Side-chain changes in a nanobody against a DUF458 domain-containing protein

Target, a DUF458 domain-containing protein from Bacillota (possibly a single domain of it): MQFISPTDGCLSAEDTFQTIMDFVKEEENKYRLIVGTDSQPGFDEAVFVTAIVIYRVGRGGRYFYHKSSINFKAGMKQRIFYEVSRSLKVAGELTSLLASEEVLAENVELEVHIDVGENGPTNQIIKEVVGMVVGSGFEAYIKPDAYAASTVADKFTK

Starting nanobody (VHH): QVQLVESGGGLVQAGGSLRLSCAASGFTDDDYSVNWFRRAPGKEREFVAAISSSGGGTFYTDSVQGRFTISRDHAKNTVSLQMNSLRPEDTAVYYCAAIAEEGPKFYLYWGQGTRVTVSA

The predicted pose of the binder on its target:
């Protein structure tokens, strides 16, 4: 899996995660590390974009994204579950790296942003996707509080 | 007092089948969804399958799609996970979790887990 960054171009997943850890090491601060995935259906494929956003609280940040097209024929509800599962895979790898850098883990809050909300067609699956994220050990954010990673991901799905 | 009790785990050969059950009690109604998770030795807990409150919405992680079937019996307050074509990588402790919305918050209730071992 490769990510694209405005700053660093195309990176491997390993280099992306290391770049994020280096960003956190460069300056003592509080950090928000946000993972989210958005998607758009096509004729016989769906486009999935996973975004990683790392913010220095009060300063600014960086983002990275991975875009892929997948042969996908299920409806909206299944597509959103795929979005969440892709975000959780990335969040799991980031959590593993944070755990190996114990001191850095204290300053980084990892968030999983889910592109569902109580107002709209996705409200029927909120329990299931929130359960999926929280049950995997992450804090789940839904609309309207889920904005930064989903905004980046949405930009590249269209 | 909400309780979830898993059963049906055991030792099975690759290619075999098991049926896990999650019996729920202590809920005031049946408006909760159920997720199955599993944790293999030395690994993080991962999502396996979910079923909506109504039983009409089912969802599966990629690695089990087509092999596992989640179902719900509202009369018995039981959710089942039928696991077919089992592989050694399916070896894990399987947990059910119920998700209910109470006021503005979501609550997750866990079972104790049931062990599944798939031998080569």
């Amino acid at each position: 899996m490769q990510f694209i960054s405005p700053t660093d171009g195309c990176l491997s997943a390993e280099d992306t995660f290391q770049t994020i850890m280096d960003f956190v090491k460069e300056e003592e601060n509080k950090y928000r590390l946000i993972v989210g995935t958005d998607s758009q259906p096509g004729f016989d494929e769906a486009v999935f974009v996973t975004a990683i956003v790392i913010y220095r609280v009060g300063r600014g940040g960086r983002y990275f994204y991975h875009k892929s097209s997948i042969n996908f024929k299920a409806g909206m509800k299944q597509r959103i579950f795929y979005e969440v599962s892709r975000s959780l895979k990335v969040a799991g790898e980031l959590t593993s790296l944070l755990a190996s850098e114990e001191v850095l883990a204290e300053n980084v809050e990892l968030e999983v942003h889910i592109d569902v909300g109580e107002n709209g067609p996705t409200n029927q699956i909120i329990k299931e996707v929130v359960g999926m994220v929280v049950g995997s050990g992450f804090e789940a954010y839904i609309k309207p509080d889920a904005y930064a990673a989903s905004t980046v991901a949405d930009k590249f799905t269209k | 007092q909400v309780q979830l009790v898993e059963s049906g785990g055991g030792l099975v050969q690759a290619g075999g089948s098991l049926r896990l059950s999650c019996a729920a009690s202590g809920f005031t109604d049946d408006d909760y969804s159920v997720n199955w998770f599993r944790r293999a030795p030395g690994k993080e807990r991962e999502f396996v399958a979910a079923i909506s409150s109504s039983g009409g919405g089912t969802f599966y992680t990629d690695s089990v799609q087509g092999r596992f079937t989640i179902s719900r019996d509202h009369a018995k307050n039981t959710v089942s996970l039928q696991m077919n074509s089992l592989r050694p990588e399916d070896t894990a402790v399987y947990y059910c979790a119920a998700i209910a919305e109470e006021g503005p918050k979501f609550y997750l209730y866990w079972g104790q887990g049931t062990r599944v071992t798939v031998s080569a």

The site was mostly helical, formed by target residues from K77 to Y82 and from I125 to S136, with E118 and I142 in loops. On the starting nanobody, CDR1 met target K127 and E128, CDR2 covered the area around target Q78 and F81, and CDR3 lay along the helix from target I126 to V134. Framework residues also took part, chiefly around target M132 and G135.

All structures and outcomes here were computed rather than measured, with each shift in binding reflecting how a predictive model rated that mutant's interface. Every mutant was made from, and compared with, the best design up to that point, called the reference. Changes were always in the nanobody, and numbering runs sequentially along each chain rather than following an antibody scheme.

1. F59V, in CDR2, was predicted to bind far more weakly than the starting design. F59 had rested against target K77, Q78, F81 and I125, bridging the two helical segments. The mutant could not be placed reliably on the target, so its contacts were unknown, but valine was probably too short to span that surface. The start remained the reference.

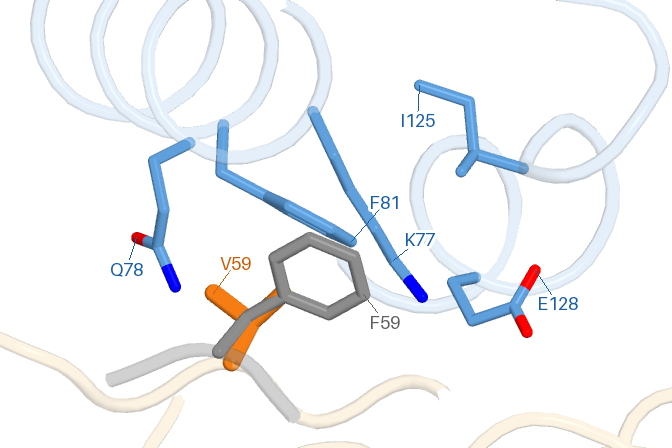
F59V beside target K77, Q78, F81, I125 and E128, with the old side chain in gray, the new one in orange and target residues in blue. Dashes in these pictures mark polar contacts in a single prediction; the discussion ignores those that don't recur across predictions.

2. F106Y, in CDR3, raised predicted affinity. Phenylalanine had lain against target I126, K127 and V130. Tyrosine kept the first two contacts and added a hydrogen bond to target E118. Its hydroxyl seemed to suit a spot where a nonpolar surface bordered an acidic group. This mutant became the reference.

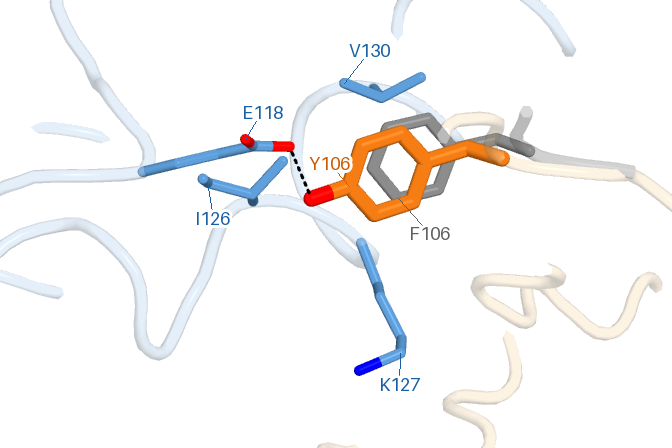
F106Y with target E118, I126, K127 and V130.

3. G57D, in CDR2, was predicted to improve binding. Glycine, lacking a side chain, had made no lasting contact, whereas aspartate leaned on target K77 and formed a salt bridge with it. Pairing that lysine with an opposite charge was the likely benefit. G57D was carried forward alongside F106Y.

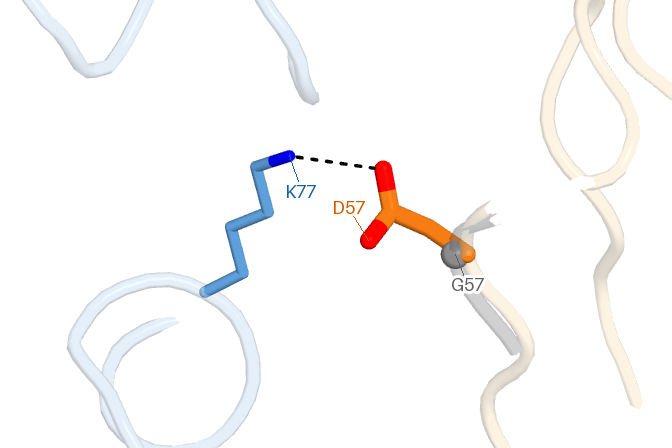
G57D next to target K77.

4. A100N, in CDR3, scored about level with the reference. Alanine had only grazed target K127, and asparagine found no steady partner. Nearby, nanobody D31 gained a backbone hydrogen bond to target K127, while nanobody S33 and L108 lost contact with target K127 and G131, respectively. Position 100 appeared peripheral, and the change was not kept.

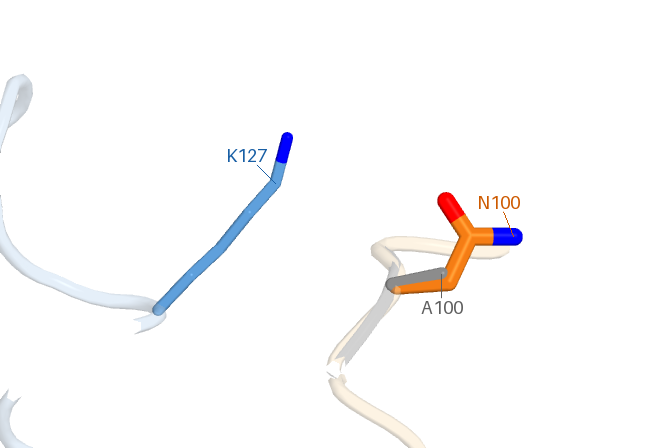
A100N near target K127.

5. D57L, in CDR2, lowered predicted affinity. Leucine still touched target K77 but could not form the salt bridge, and nanobody F59 and S33 came away from target K77 and K127, respectively. Together with the glycine comparison, this suggested that charge mattered more here than simply filling space. D57 stayed.

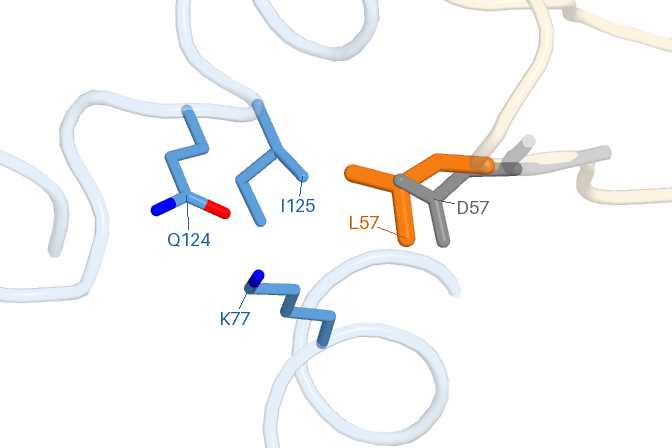
D57L with target K77, Q124 and I125.

6. T58Y, in CDR2, left predicted binding essentially unchanged. Threonine and tyrosine both made a backbone hydrogen bond to target Q78. Such a bond does not require a particular side chain, which probably explained why a much larger one was tolerated. The reference kept T58.

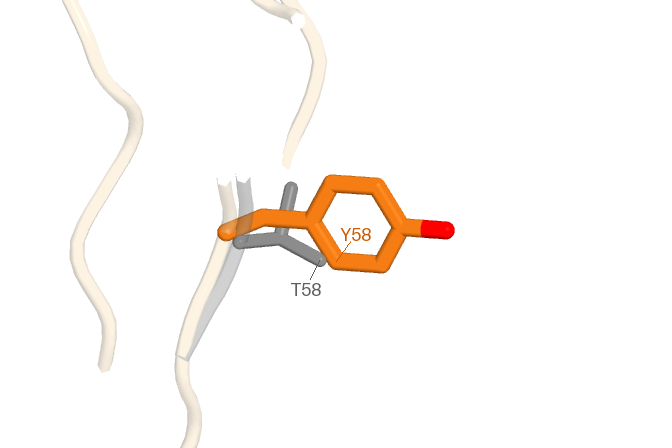
T58Y, with no target residue near enough to be drawn.

7. S33Y, in CDR1, scored far below the reference. Tyrosine touched target K127 and E128, as serine had, but its neighbours were disturbed. Nanobody N35 lost its hydrogen bond to the backbone of target E128, and nanobody A50 and I99 lost contact with target E128 and K127, respectively. A new salt bridge from nanobody E101 to target K127 did not compensate. The ring was probably too bulky for this close approach, and the change was dropped.

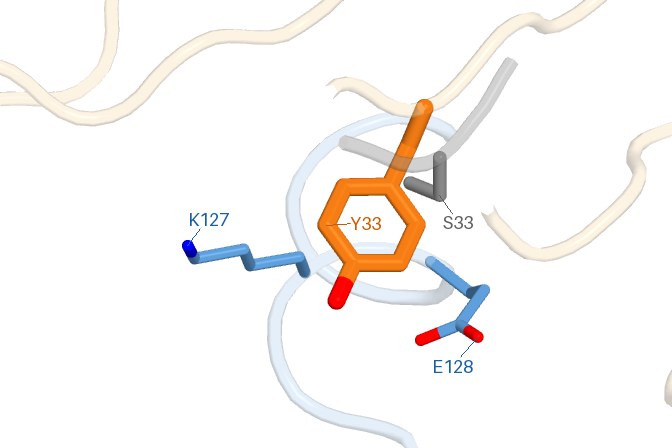
S33Y beside target K127 and E128.

8. F59N, in CDR2, was predicted to impair binding. In the reference, the ring reached target K77, Q78, F81, I125 and E128. Asparagine retained only F81, and nanobody F47 lost its own contact with that target residue. Since a nonpolar and a polar replacement had both fared poorly, the breadth of the ring seemed important. F59 was retained.

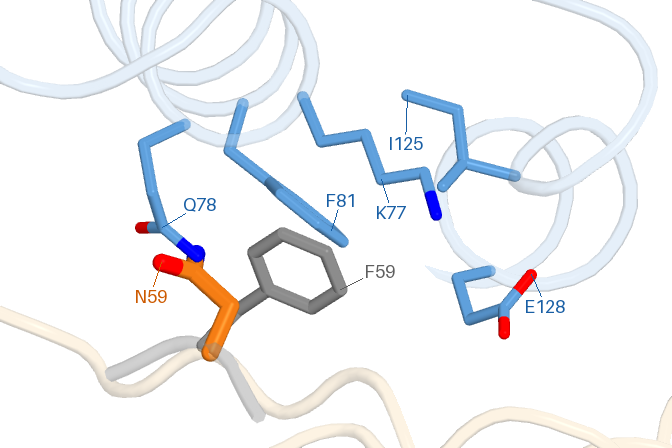
F59N among target K77, Q78, F81, I125 and E128.

9. D57E in CDR2 and Y106F in CDR3 together lowered predicted affinity. Glutamate preserved both the packing and the salt bridge with target K77. Phenylalanine stayed against target I126 and K127 but gave up the hydrogen bond to target E118. That loss was a plausible cause, in line with mutant 2, although the effect of D57E was not tested separately. Neither change was kept.

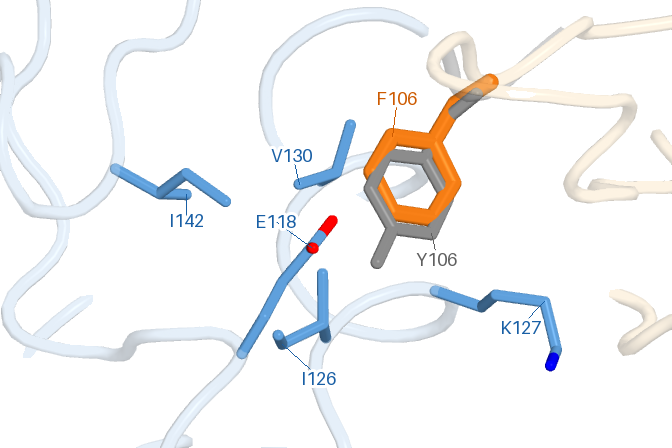
Y106F with target E118, I126, K127, V130 and I142.

10. S33A in CDR1 and A100T in CDR3 gave a mutant predicted to bind more tightly. Alanine met target K127 and E128 just as serine had, and residue 100 still only brushed K127, so the contacts did not explain the gain. A small nonpolar group may have fitted better at position 33, or threonine may have steadied CDR3, but neither change was isolated. Both entered the reference, joining G57D and F106Y.

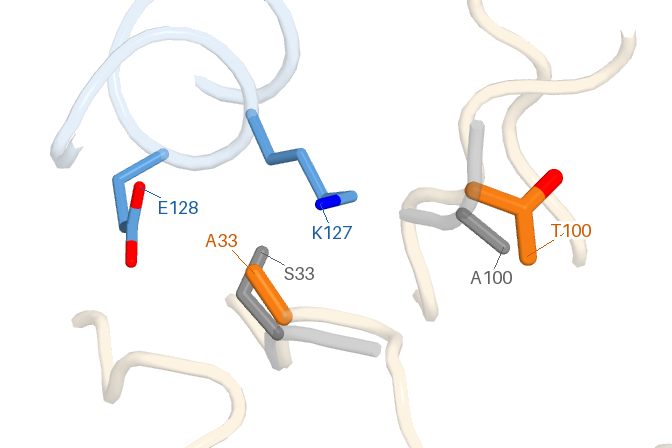
S33A and A100T near target K127 and E128.

11. S52Y, in CDR2, made predicted affinity fall sharply. Serine had scarcely reached target E128, whereas tyrosine pressed against it. The added contact did not itself account for the fall, but a large ring may have crowded the glutamate or screened its charge from water. The reference was unchanged.

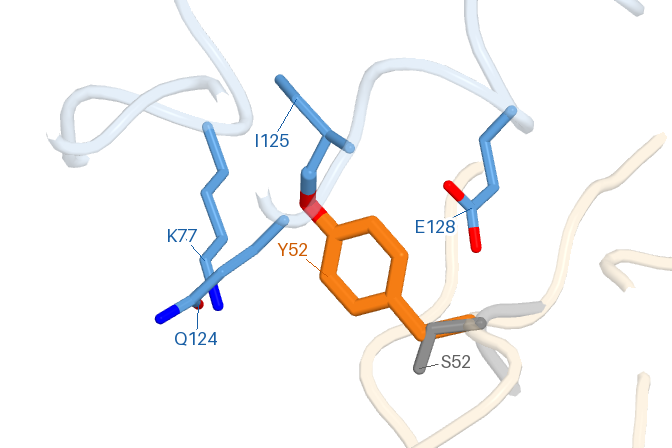
S52Y with target K77, Q124, I125 and E128.

12. S52H, at the same CDR2 position, scored below the reference. In place of serine's slight touch, histidine lay against target E128, made a backbone hydrogen bond with it, and bonded to the backbone of target Q124. Extra contacts were thus no guarantee of a better prediction. As with tyrosine, the cost of accommodating a ring may have outweighed them, and S52 stayed.

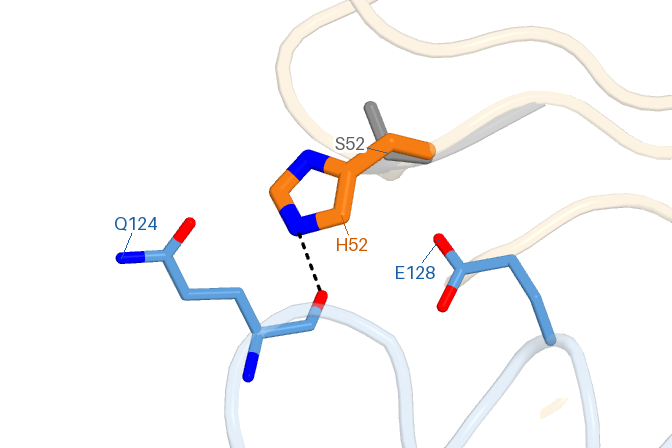
S52H beside target Q124 and E128.

13. D31Y in CDR1 with S53I in CDR2 was predicted to impair binding severely. Tyrosine replaced the salt bridge to target K127 with a glancing contact. Residue 53, previously just within reach of target K127 and E128, gained a backbone hydrogen bond to E128, but nanobody A50 and F59 both parted from that glutamate. Nanobody E101 picked up a salt bridge to target K127. Either the lost charge or the added bulk could have been responsible, and the pair was discarded.

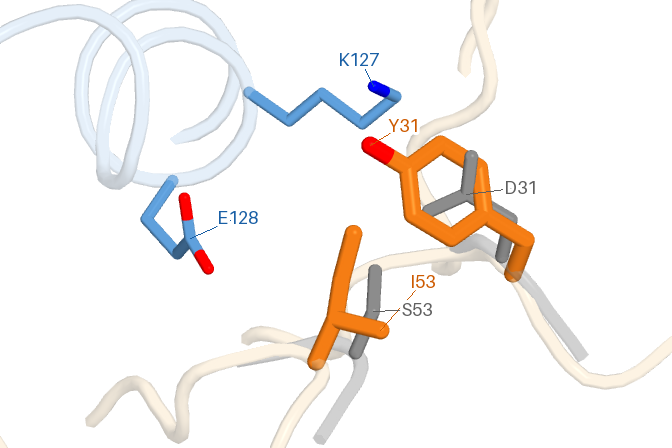
D31Y and S53I with target K127 and E128.

14. E101A, in CDR3, made little difference to predicted affinity. Glutamate had sat close to the like-charged target E118. Alanine removed that pairing and lightly touched target K127, while nanobody Y106 gained contact with target I142. The apparent repulsion was perhaps weak, or offset by the positive charge of K127 nearby. E101 remained in the reference.

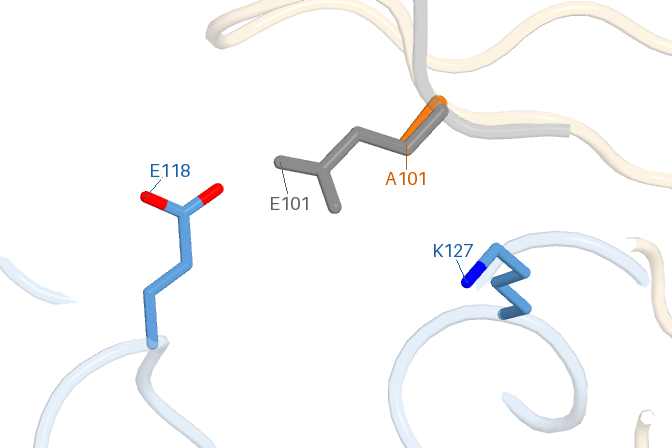
E101A near target E118 and K127.

15. T100E and E101F, both in CDR3, scored far below the reference. Residue 100 lost its faint contact with target K127, while F101, replacing the glutamate near target E118, settled on target I126, K127 and V130. Nanobody Y106 lost I126, K127 and its hydrogen bond to E118, touching target V134 instead. The new ring seemed to have displaced the tyrosine, though a contribution from T100E could not be excluded. Both changes were dropped.

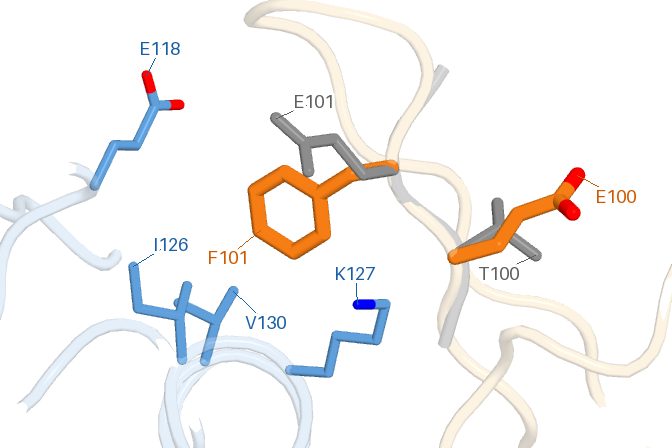
T100E and E101F with target E118, I126, K127 and V130.

16. I99L, in CDR3, was predicted to bind more weakly. Leucine kept isoleucine's contacts with target K127 and G131 and added V130, and nanobody N35 also reached G131. However, nanobody A50, Y106 and L108 lost their respective contacts with target E128, K127 and G131. The two side chains are the same size, so moving the branch point probably unsettled the surrounding fit. I99 was kept.

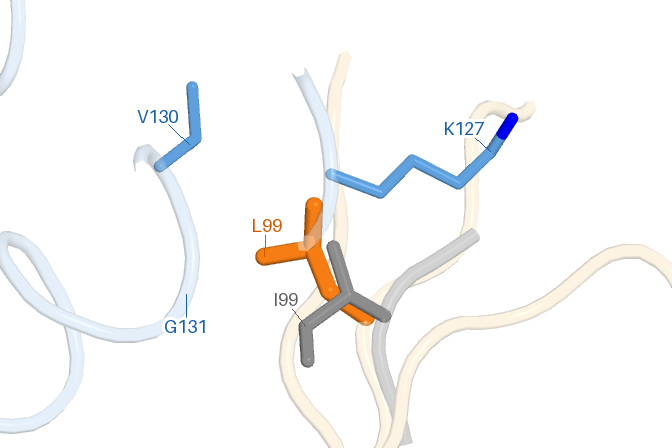
I99L beside target K127, V130 and G131.

17. D31Y and A33Q, both in CDR1, greatly lowered predicted affinity. The salt bridge from position 31 to target K127 again gave way to a marginal contact. Glutamine touched target K127 and E128 as alanine had, but E128 lost its backbone hydrogen bond with nanobody N35 and its packing with nanobody A50 and F59. The resemblance to S33Y suggested crowding, although the effects of the two changes could not be separated. Neither was carried forward.

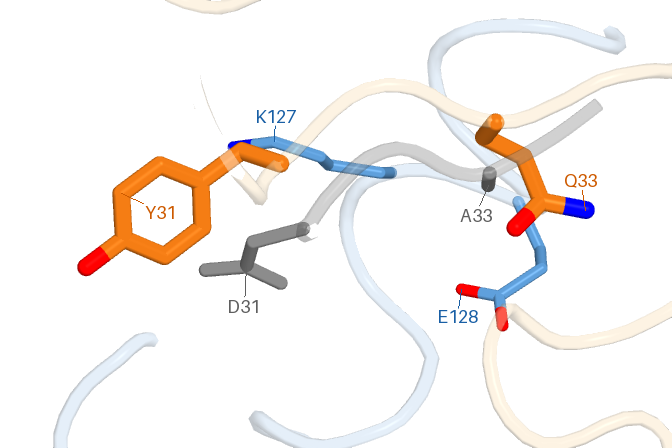
D31Y and A33Q with target K127 and E128.

The best design overall was mutant 10, carrying S33A, G57D, A100T and F106Y. It was predicted to bind far more tightly than the start, and its interface was modelled with confidence.

Final nanobody: QVQLVESGGGLVQAGGSLRLSCAASGFTDDDYAVNWFRRAPGKEREFVAAISSSGGDTFYTDSVQGRFTISRDHAKNTVSLQMNSLRPEDTAVYYCAAITEEGPKYYLYWGQGTRVTVSA

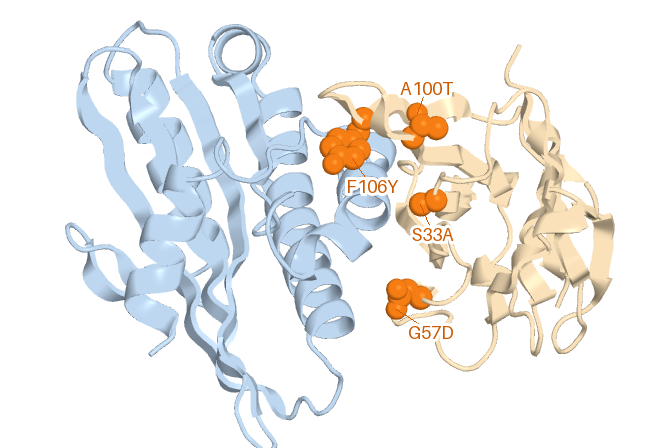
The whole final complex, with the target in pale blue, the nanobody in pale orange and the side chains that differ from the start as orange spheres.

Against this target, the predictions favored two aromatic anchors on the nanobody: phenylalanine at 59, spread across the surface around target F81 and I125, and tyrosine at 106, lying on target I126, K127 and V130 while hydrogen bonding to E118. They also favored aspartate at 57, opposite target K77. Aspartate at 31, opposite target K127, seemed worth keeping, although it was only ever replaced alongside another change. Nanobody F37, R45, F47 and W110 supplied framework contacts around target M132 and G135 but were never varied.

Near target K127 and E128, the predictions favored a close, uncrowded fit, with small residues at nanobody positions 33 and 52 and isoleucine over leucine at 99. Positions 58, 100 and 101 each tolerated the single change tried there. The features to avoid were a smaller side chain at 59, loss of the charge at 57, bulk beside target E128 and, less certainly, a ring at 101 competing with nanobody Y106 for the same surface.